The target is Cyclic nucleotide-binding protein.

Target sequence: MKFHHIFRNWKDICEVDAGQVIFAEGDPADAMYFILSGEVELNLGGESFAVESSDGMIGETALLGSGSRSGTATARTDARLARLDREQLRQLMGSDTDFALHVMAGFANRLRAVDTFISTHLGHKPRDAG

Starting minibinder sequence: SALAEVKRNFAGASEIALRLKNAETEEEADLQKRKLIALRADTKAKKAKGEGKDEFEFILDMPDTLEKAYREKKAKLAQ

This is the structural model for those sequences.
Amino acid sequence: MKFHHIFRNWKDICEVDAGQVIFAEGDPADAMYFILSGEVELNLGGESFAVESSDGMIGETALLGSGSRSGTATARTDARLARLDREQLRQLMGSDTDFALHVMAGFANRLRAVDTFISTHLGHKPRDAG
Amino acid sequence: SALAEVKRNFAGASEIALRLKNAETEEEADLQKRKLIALRADTKAKKAKGEGKDEFEFILDMPDTLEKAYREKKAKLAQ
Repeated sequence: MKFHHIFRNWKDICEVDAGQVIFAEGDPADAMYFILSGEVELNLGGESFAVESSDGMIGETALLGSGSRSGTATARTDARLARLDREQLRQLMGSDTDFALHVMAGFANRLRAVDTFISTHLGHKPRDAG
Repeated sequence: SALAEVKRNFAGASEIALRLKNAETEEEADLQKRKLIALRADTKAKKAKGEGKDEFEFILDMPDTLEKAYREKKAKLAQ
């Protein structure tokens, strides 16, 4: 909604049905998704930890160097997603300051949500192998 | 390692962005500006040493984006 002007004519639109897995933990990845409509559930280690909706993003951590999905994203409703690769994200962030703030703030919130989930639900370090 | 340092800089920039986005007073925005000054200096030093060359380059450009956002936020809050 807030960023509809950026994606109005976006070519790489993915439409998914309720219940459809968008990506699974361990999948190779070179893109993220920005949610235009609908709701997407995120799972870490098989347990739900967040639901993202319009103006939310999923899969952004793959663009930061891992190259693989750290969790599973499943559509809770029918959803429309804009797919962005690393270069497209860079261009949008460089051209729209409000979008850049939104993306960076979203990542901070995601890191906090993951840390909280791990501390509350698992009670141990999930990745100790380095 | 250089990768770990670039990821740390991204997390720092992201936290500044979150707090700046949500700032409701000039004092709150100015606190983020002080943190941004430190982040910019650290990022510049690492870039000069060649650290982060294996990362997505826009991460190294984030301090400039945040400076612009701070100026815009201050102008709005001053009205």

All structures and binding outcomes described here are computed predictions, and none comes from an experiment.

The first step is F10P+S14K+M62V+L66I. In the binder's helix 1, F10 rests on target L64 and F107, while S14 touches target A108 and hydrogen-bonds to the M104 backbone. Binder M62 and L66, in helix 3, both lean on that methionine. Per the model, binding moves sharply downward from the starting design, which remains the parent sequence. No reliable pose emerges. Proline probably disturbs the helix, and lysine may not fit where serine sat, but neither is tested alone.

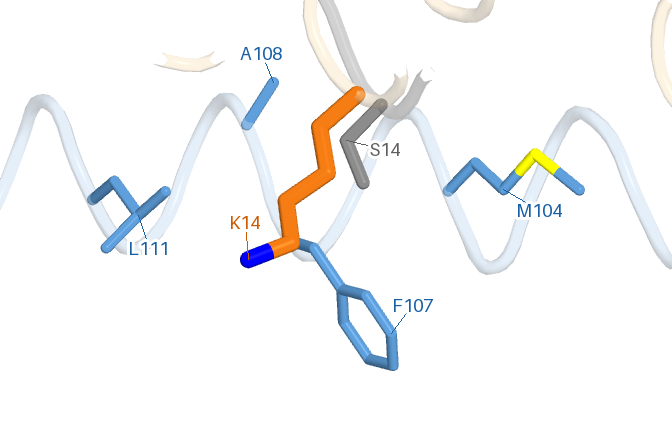
S14K beside target M104, F107, A108 and L111, with the old side chain gray, the new one orange and target residues blue. Here and below, any dashes link polar atoms that lie close in one sampled model; some don't hold up in repeat predictions, and the text doesn't count them.

Next comes F10Y+E15F+A17Y, all in helix 1. Besides F10, this replaces E15, which forms a salt bridge with target R112, and A17, which lies against target M104. Relative to the parent sequence, the result is predicted to be a far poorer binder, and it cannot be placed on the target with confidence. Crowding is a plausible cause, especially where a ring replaces alanine's methyl group.

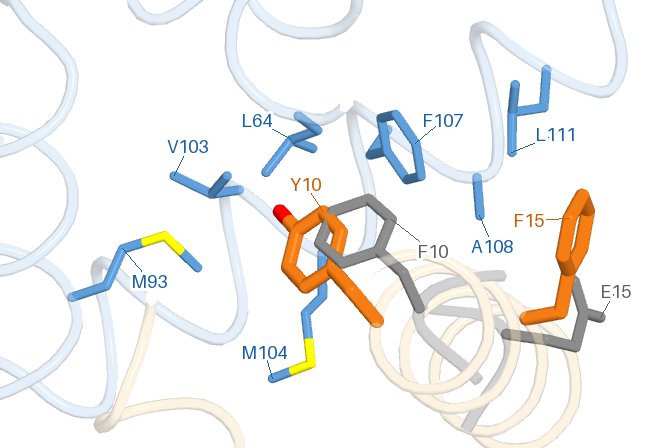
F10Y and E15F, with target residues including L64, M104, F107 and L111.

In R19F+L66F, the binder gives up an arginine near the similarly charged target R112 and a leucine on target M104. Given these changes, the model expects diminished binding. F19 only grazes R112, while F66 reaches target L101 as well as M104. Binder L3 also picks up target V114, and binder K7 pairs with target D115. These contacts look favorable and do not explain the loss.

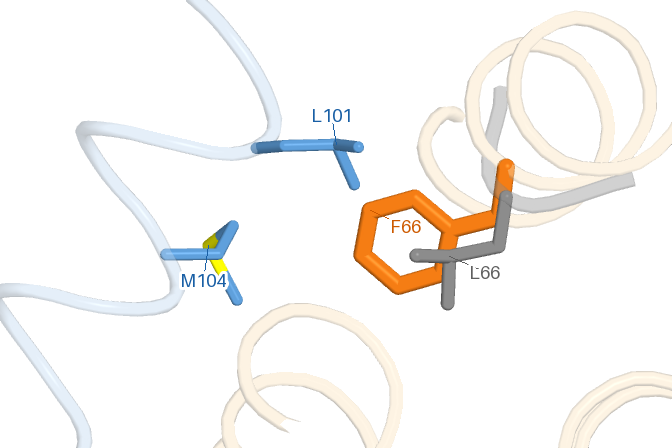
L66F with target L101 and M104.

K7I+F10M+S14M+M62Y alters binder K7, which brushes target L64, along with F10, S14 and M62, which cover target L64, M104, F107 and A108. Predicted binding goes down steeply, and no dependable pose remains. Position 14 has again received a long side chain where serine approaches the target's backbone, so a clash is plausible, though losing the F10 ring could matter as much.

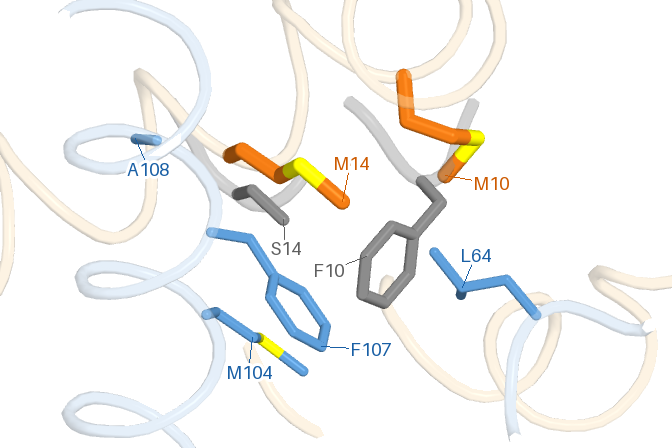
S14M and F10M with target L64, M104, F107 and A108.

A45E+G52M changes a helix 2 residue and a loop residue of the binder, neither in steady contact with the target. In the model, binding moves upward, and this becomes the parent sequence. Neither new side chain engages the target, but binder K21 now lies against target H102. The benefit is presumably indirect, perhaps from a less flexible loop or altered surface charge.

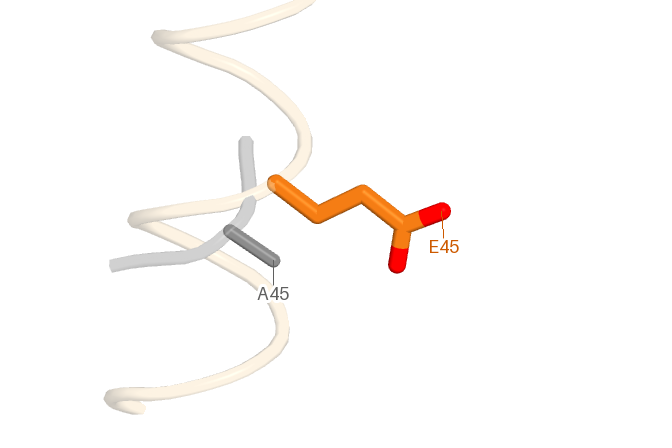
A45E, with no target residue near enough to be drawn.

E15D+M62F shortens the binder's acidic partner for target R112 and replaces a methionine that sits on target M104. The prediction is a roughly equivalent binder, so the parent sequence stays. F62 spreads across target M93, M104 and F107, whereas D15 loses the salt bridge and only skims target A108. The bridge from binder E57 to target R90 also goes. Broader hydrophobic packing may be offsetting the lost charge pairs.

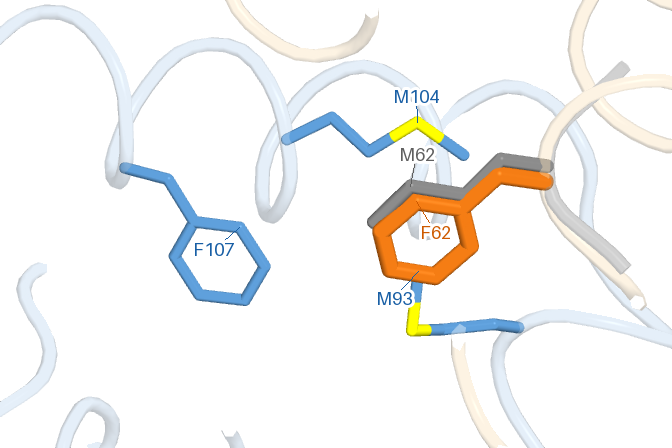
M62F with target M93, M104 and F107.

S1Y+F56M+K68T involves the binder's free N-terminal residue and two helix 3 residues: F56, which rests on target L64 and G65, and K68, which lightly touches target G94 and T97. Here the model expects weaker binding than for the parent sequence. Y1 finds no partner, M56 scarcely reaches L64, and T68 only brushes T97. Binder E72 loses its hydrogen bond to T97, and binder T65 comes off target M104, suggesting that helix 3 is seated less well.

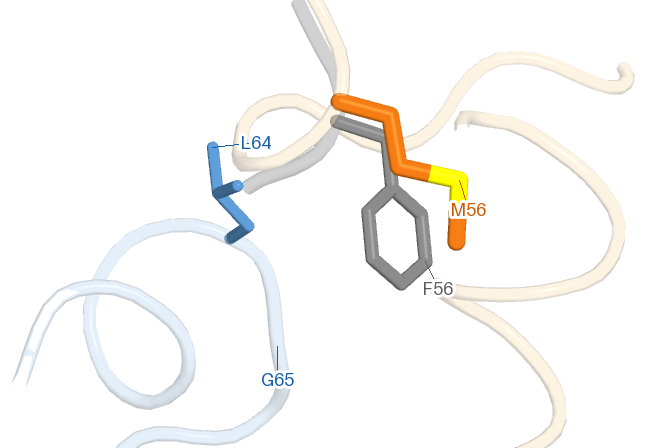
F56M with target L64 and G65.

With L18M+E57M+A69Q, the binder exchanges a leucine lying over target A105 and A108, a glutamate paired with target R90, and an alanine against target L101. Computed binding falls a long way. Q69 still meets L101, but M57 hardly touches R90, M18 has no steady contact, and binder E15 parts from target R112. Leucine may fill the shallow surface over the two alanines better than flexible methionine, although the other changes could share the blame.

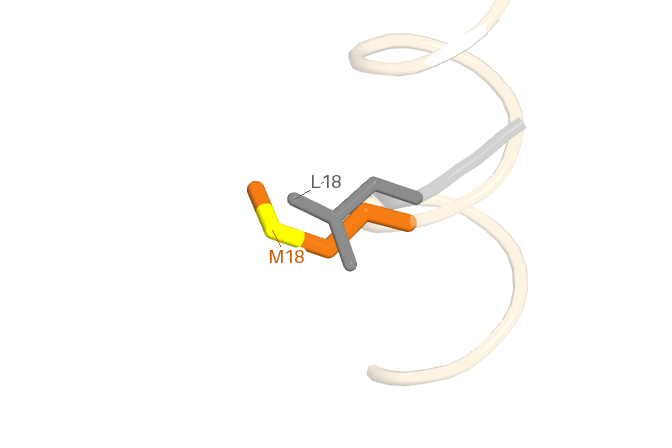
L18M, with the old binder laid onto the new pose and no target residue near enough to be drawn.

S1K+L3K+E15Y+L20W changes two binder residues with no steady contact, S1 and L3, together with E15, the partner of target R112, and L20, at the edge of target L101. Per the model, binding drops far below that of the parent sequence. There is no trustworthy pose to inspect. Removing an acid and adding lysines may suit this arginine-bearing site poorly, or the new rings may be hard to accommodate.

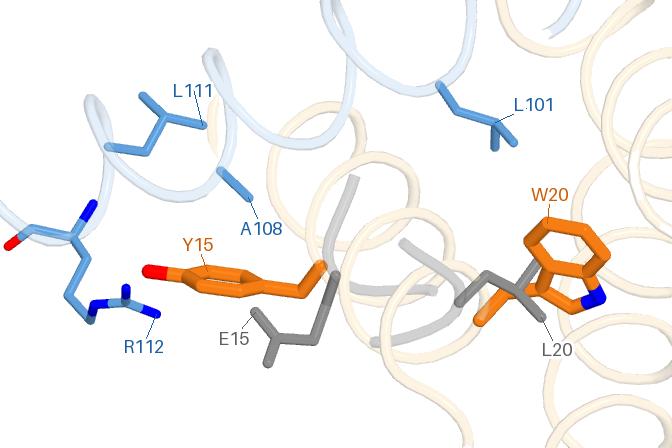
E15Y and L20W with target L101, A108, L111 and R112.

L31K+E51D+K76R alters the binder in helix 2, a loop and helix 3, at positions that make no lasting contact with the target. Relative to the parent sequence, this makes a better predicted binder, and all three changes are carried forward. R76 forms a salt bridge with target D98, and binder K68 settles onto target T97, while K31 and D51 stay out of the interface. Arginine's reach and broad guanidinium group offer the simplest explanation, though K76R is not tested alone.

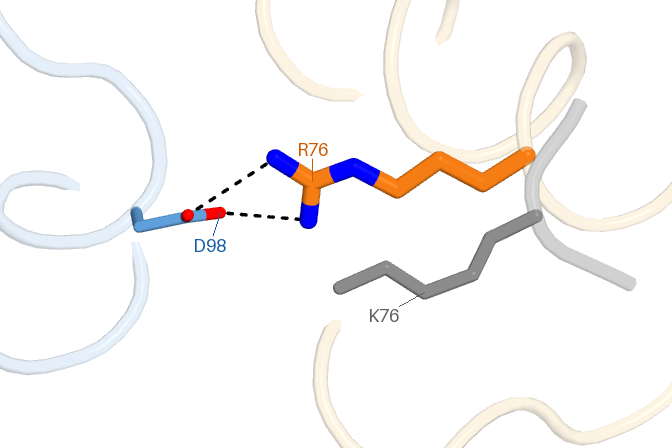
K76R with target D98.

D54E+T65V lies within helix 3, where D54 has no steady partner and T65 touches target M104. Given this pair, the model expects essentially unaltered binding, and the parent sequence is kept. E54 just reaches target R86, and V65 sits on M104 as threonine did. Valine and threonine are similar in shape, so the hydroxyl probably contributes little here.

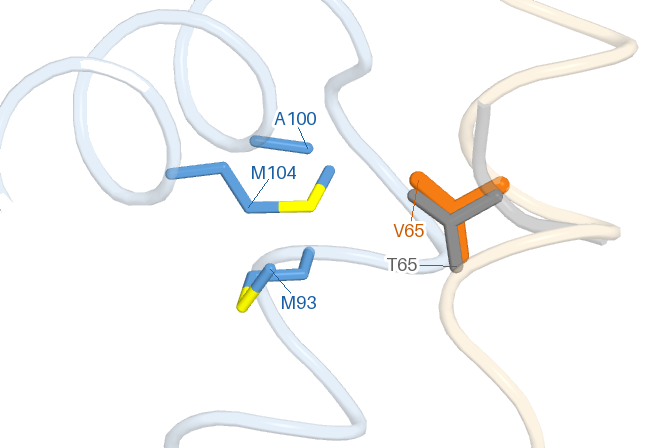
T65V with target M93, A100 and M104.

In N9S+S14A+D54E, binder N9 and D54 start without steady contacts, while S14 in the current parent sequence nestles against target F107 and A108. What happens to predicted binding is that it goes down sharply. A14 retains only A108, S9 stays free, and E54 grazes target L64 and R86. Binder F10 shifts from target L111 toward M104, and binder I59 leaves target L64. Since D54E was tolerated in the previous step, suspicion falls on S14A, with N9S not excluded. Small size alone may not suffice at position 14, where the hydroxyl could help set the packing.

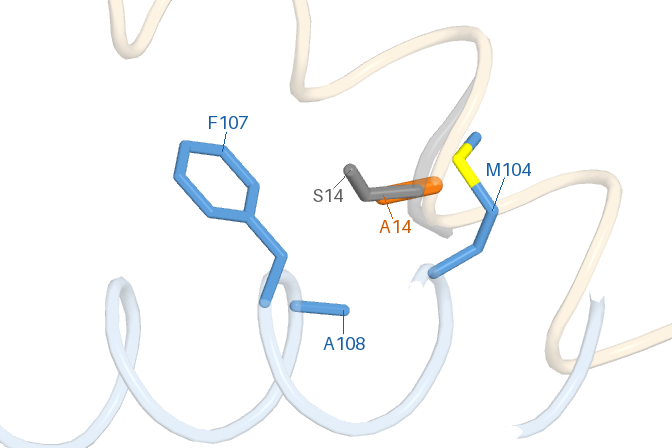
S14A with target M104, F107 and A108.

A4E+G12E+D54E+P63I changes two residues in helix 1 and two in helix 3, none of them steadily touching the target. Modelled binding moves strongly upward, and this design becomes the parent sequence. Of the new residues, only E54 engages the target, through a salt bridge to R86. Binder E55 now also pairs with R86, and it and binder V6 lie against target L64, while binder F58 and I59 release target F107 and L64, respectively. Replacing a glycine and a proline may regularize the helices and reseat them, and the added acids may complement the target's arginines. The step does not separate these effects.

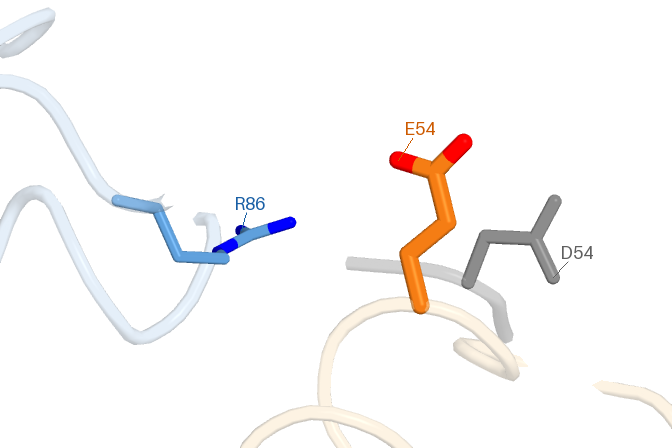
D54E with target R86.

A11G+E54R trims a binder alanine that brushes target L111 and reverses the charge facing target R86. The outcome is predicted to be about as good a binder as the parent sequence, which is retained. G11 still skims L111, R54 makes only glancing contact with R86, and binder K68 slips off target T97. The E54 salt bridge therefore seems dispensable and is unlikely to explain the previous gain by itself.

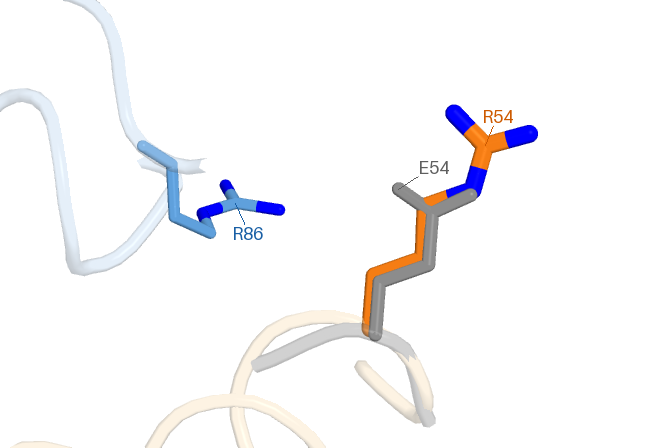
E54R with target R86.

L3A+L20W+K68Y replaces binder L3 and L20, in marginal contact with target L64 and L101, respectively, and K68, which rests on target T97. With these changes the model expects reduced binding. Y68 keeps the T97 contact, but neither A3 nor W20 holds onto the target, and binder K21 loses its packing against L101. Both designs carrying L20W have fared worse, so tryptophan may be awkward at this edge, though it always comes with other changes.

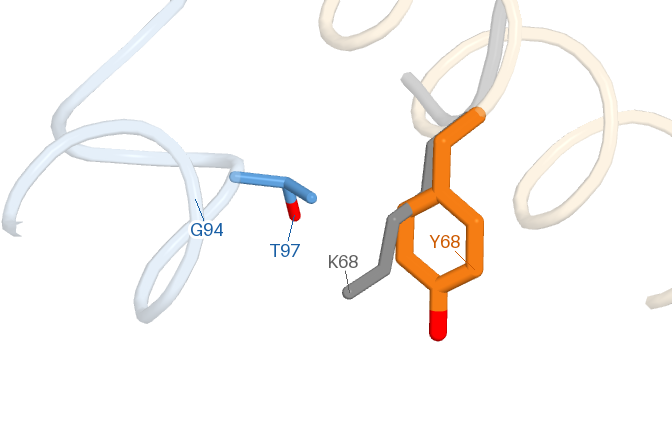
K68Y with target G94 and T97.

R19K+E54D+T65I changes the binder arginine near target R112, the glutamate bridging to target R86, and the threonine on target M104. Predicted binding more or less stays put, and the changes are not kept. K19 has no steady contact and D54 scarcely reaches R86, while I65 extends to target M93 and G94 in addition to M104. Extra packing might balance the lost bridge, or these positions may simply be permissive, as earlier changes at 54 and 65 suggest.

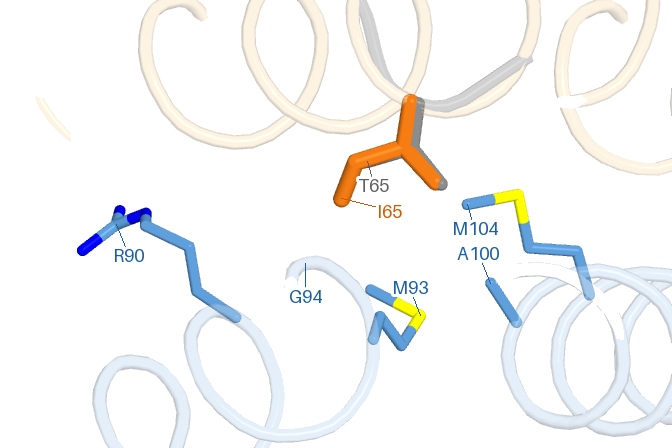
T65I with target R90, M93, G94, A100 and M104.

The best design overall carries A4E+G12E+L31K+A45E+E51D+G52M+D54E+P63I+K76R. It is predicted to bind far better than the starting design, with a confidently modelled interface.

Final sequence: SALEEVKRNFAEASEIALRLKNAETEEEADKQKRKLIALRADTKEKKAKGDMKEEFEFILDMIDTLEKAYREKKARLAQ

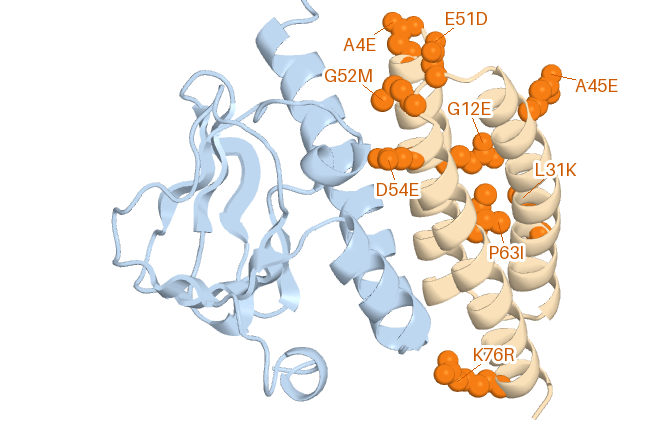
The whole final complex, with the target pale blue, the binder pale orange and side chains that differ from the start as orange spheres.

The predictions favor a binder that covers the target's hydrophobic patch with closely fitting side chains from helices 1 and 3. In helix 1, that means F10 on target L64 and F107, a small polar S14 against F107 and A108, a compact A17 on M104, and L18 over A105 and A108. In helix 3, F58 lies across target L63, R86, R90 and M93, while binder M62, T65 and L66 surround target M104, and binder A69 meets target L101. Position 62 appears to accept phenylalanine, and position 65 valine or isoleucine, without a net predicted gain.

Around that patch, the model favors complementary charge: binder E15 facing target R112, E55 facing R86, D61 facing R90, and R76 facing D98. Individual bridges need not be essential, as binder positions 15 and 54 suggest. Every predicted improvement leaves the central residues intact and changes positions that had no steady target contact, so the rim and scaffold, including helical glycine and proline, look like the most promising places to work. The changes to avoid, with the caveat that each was tried only in combination, are replacing binder F10, S14 or L18, removing the F56 ring, and putting bulky aromatics at binder positions 15, 17, 19, 20 or 66.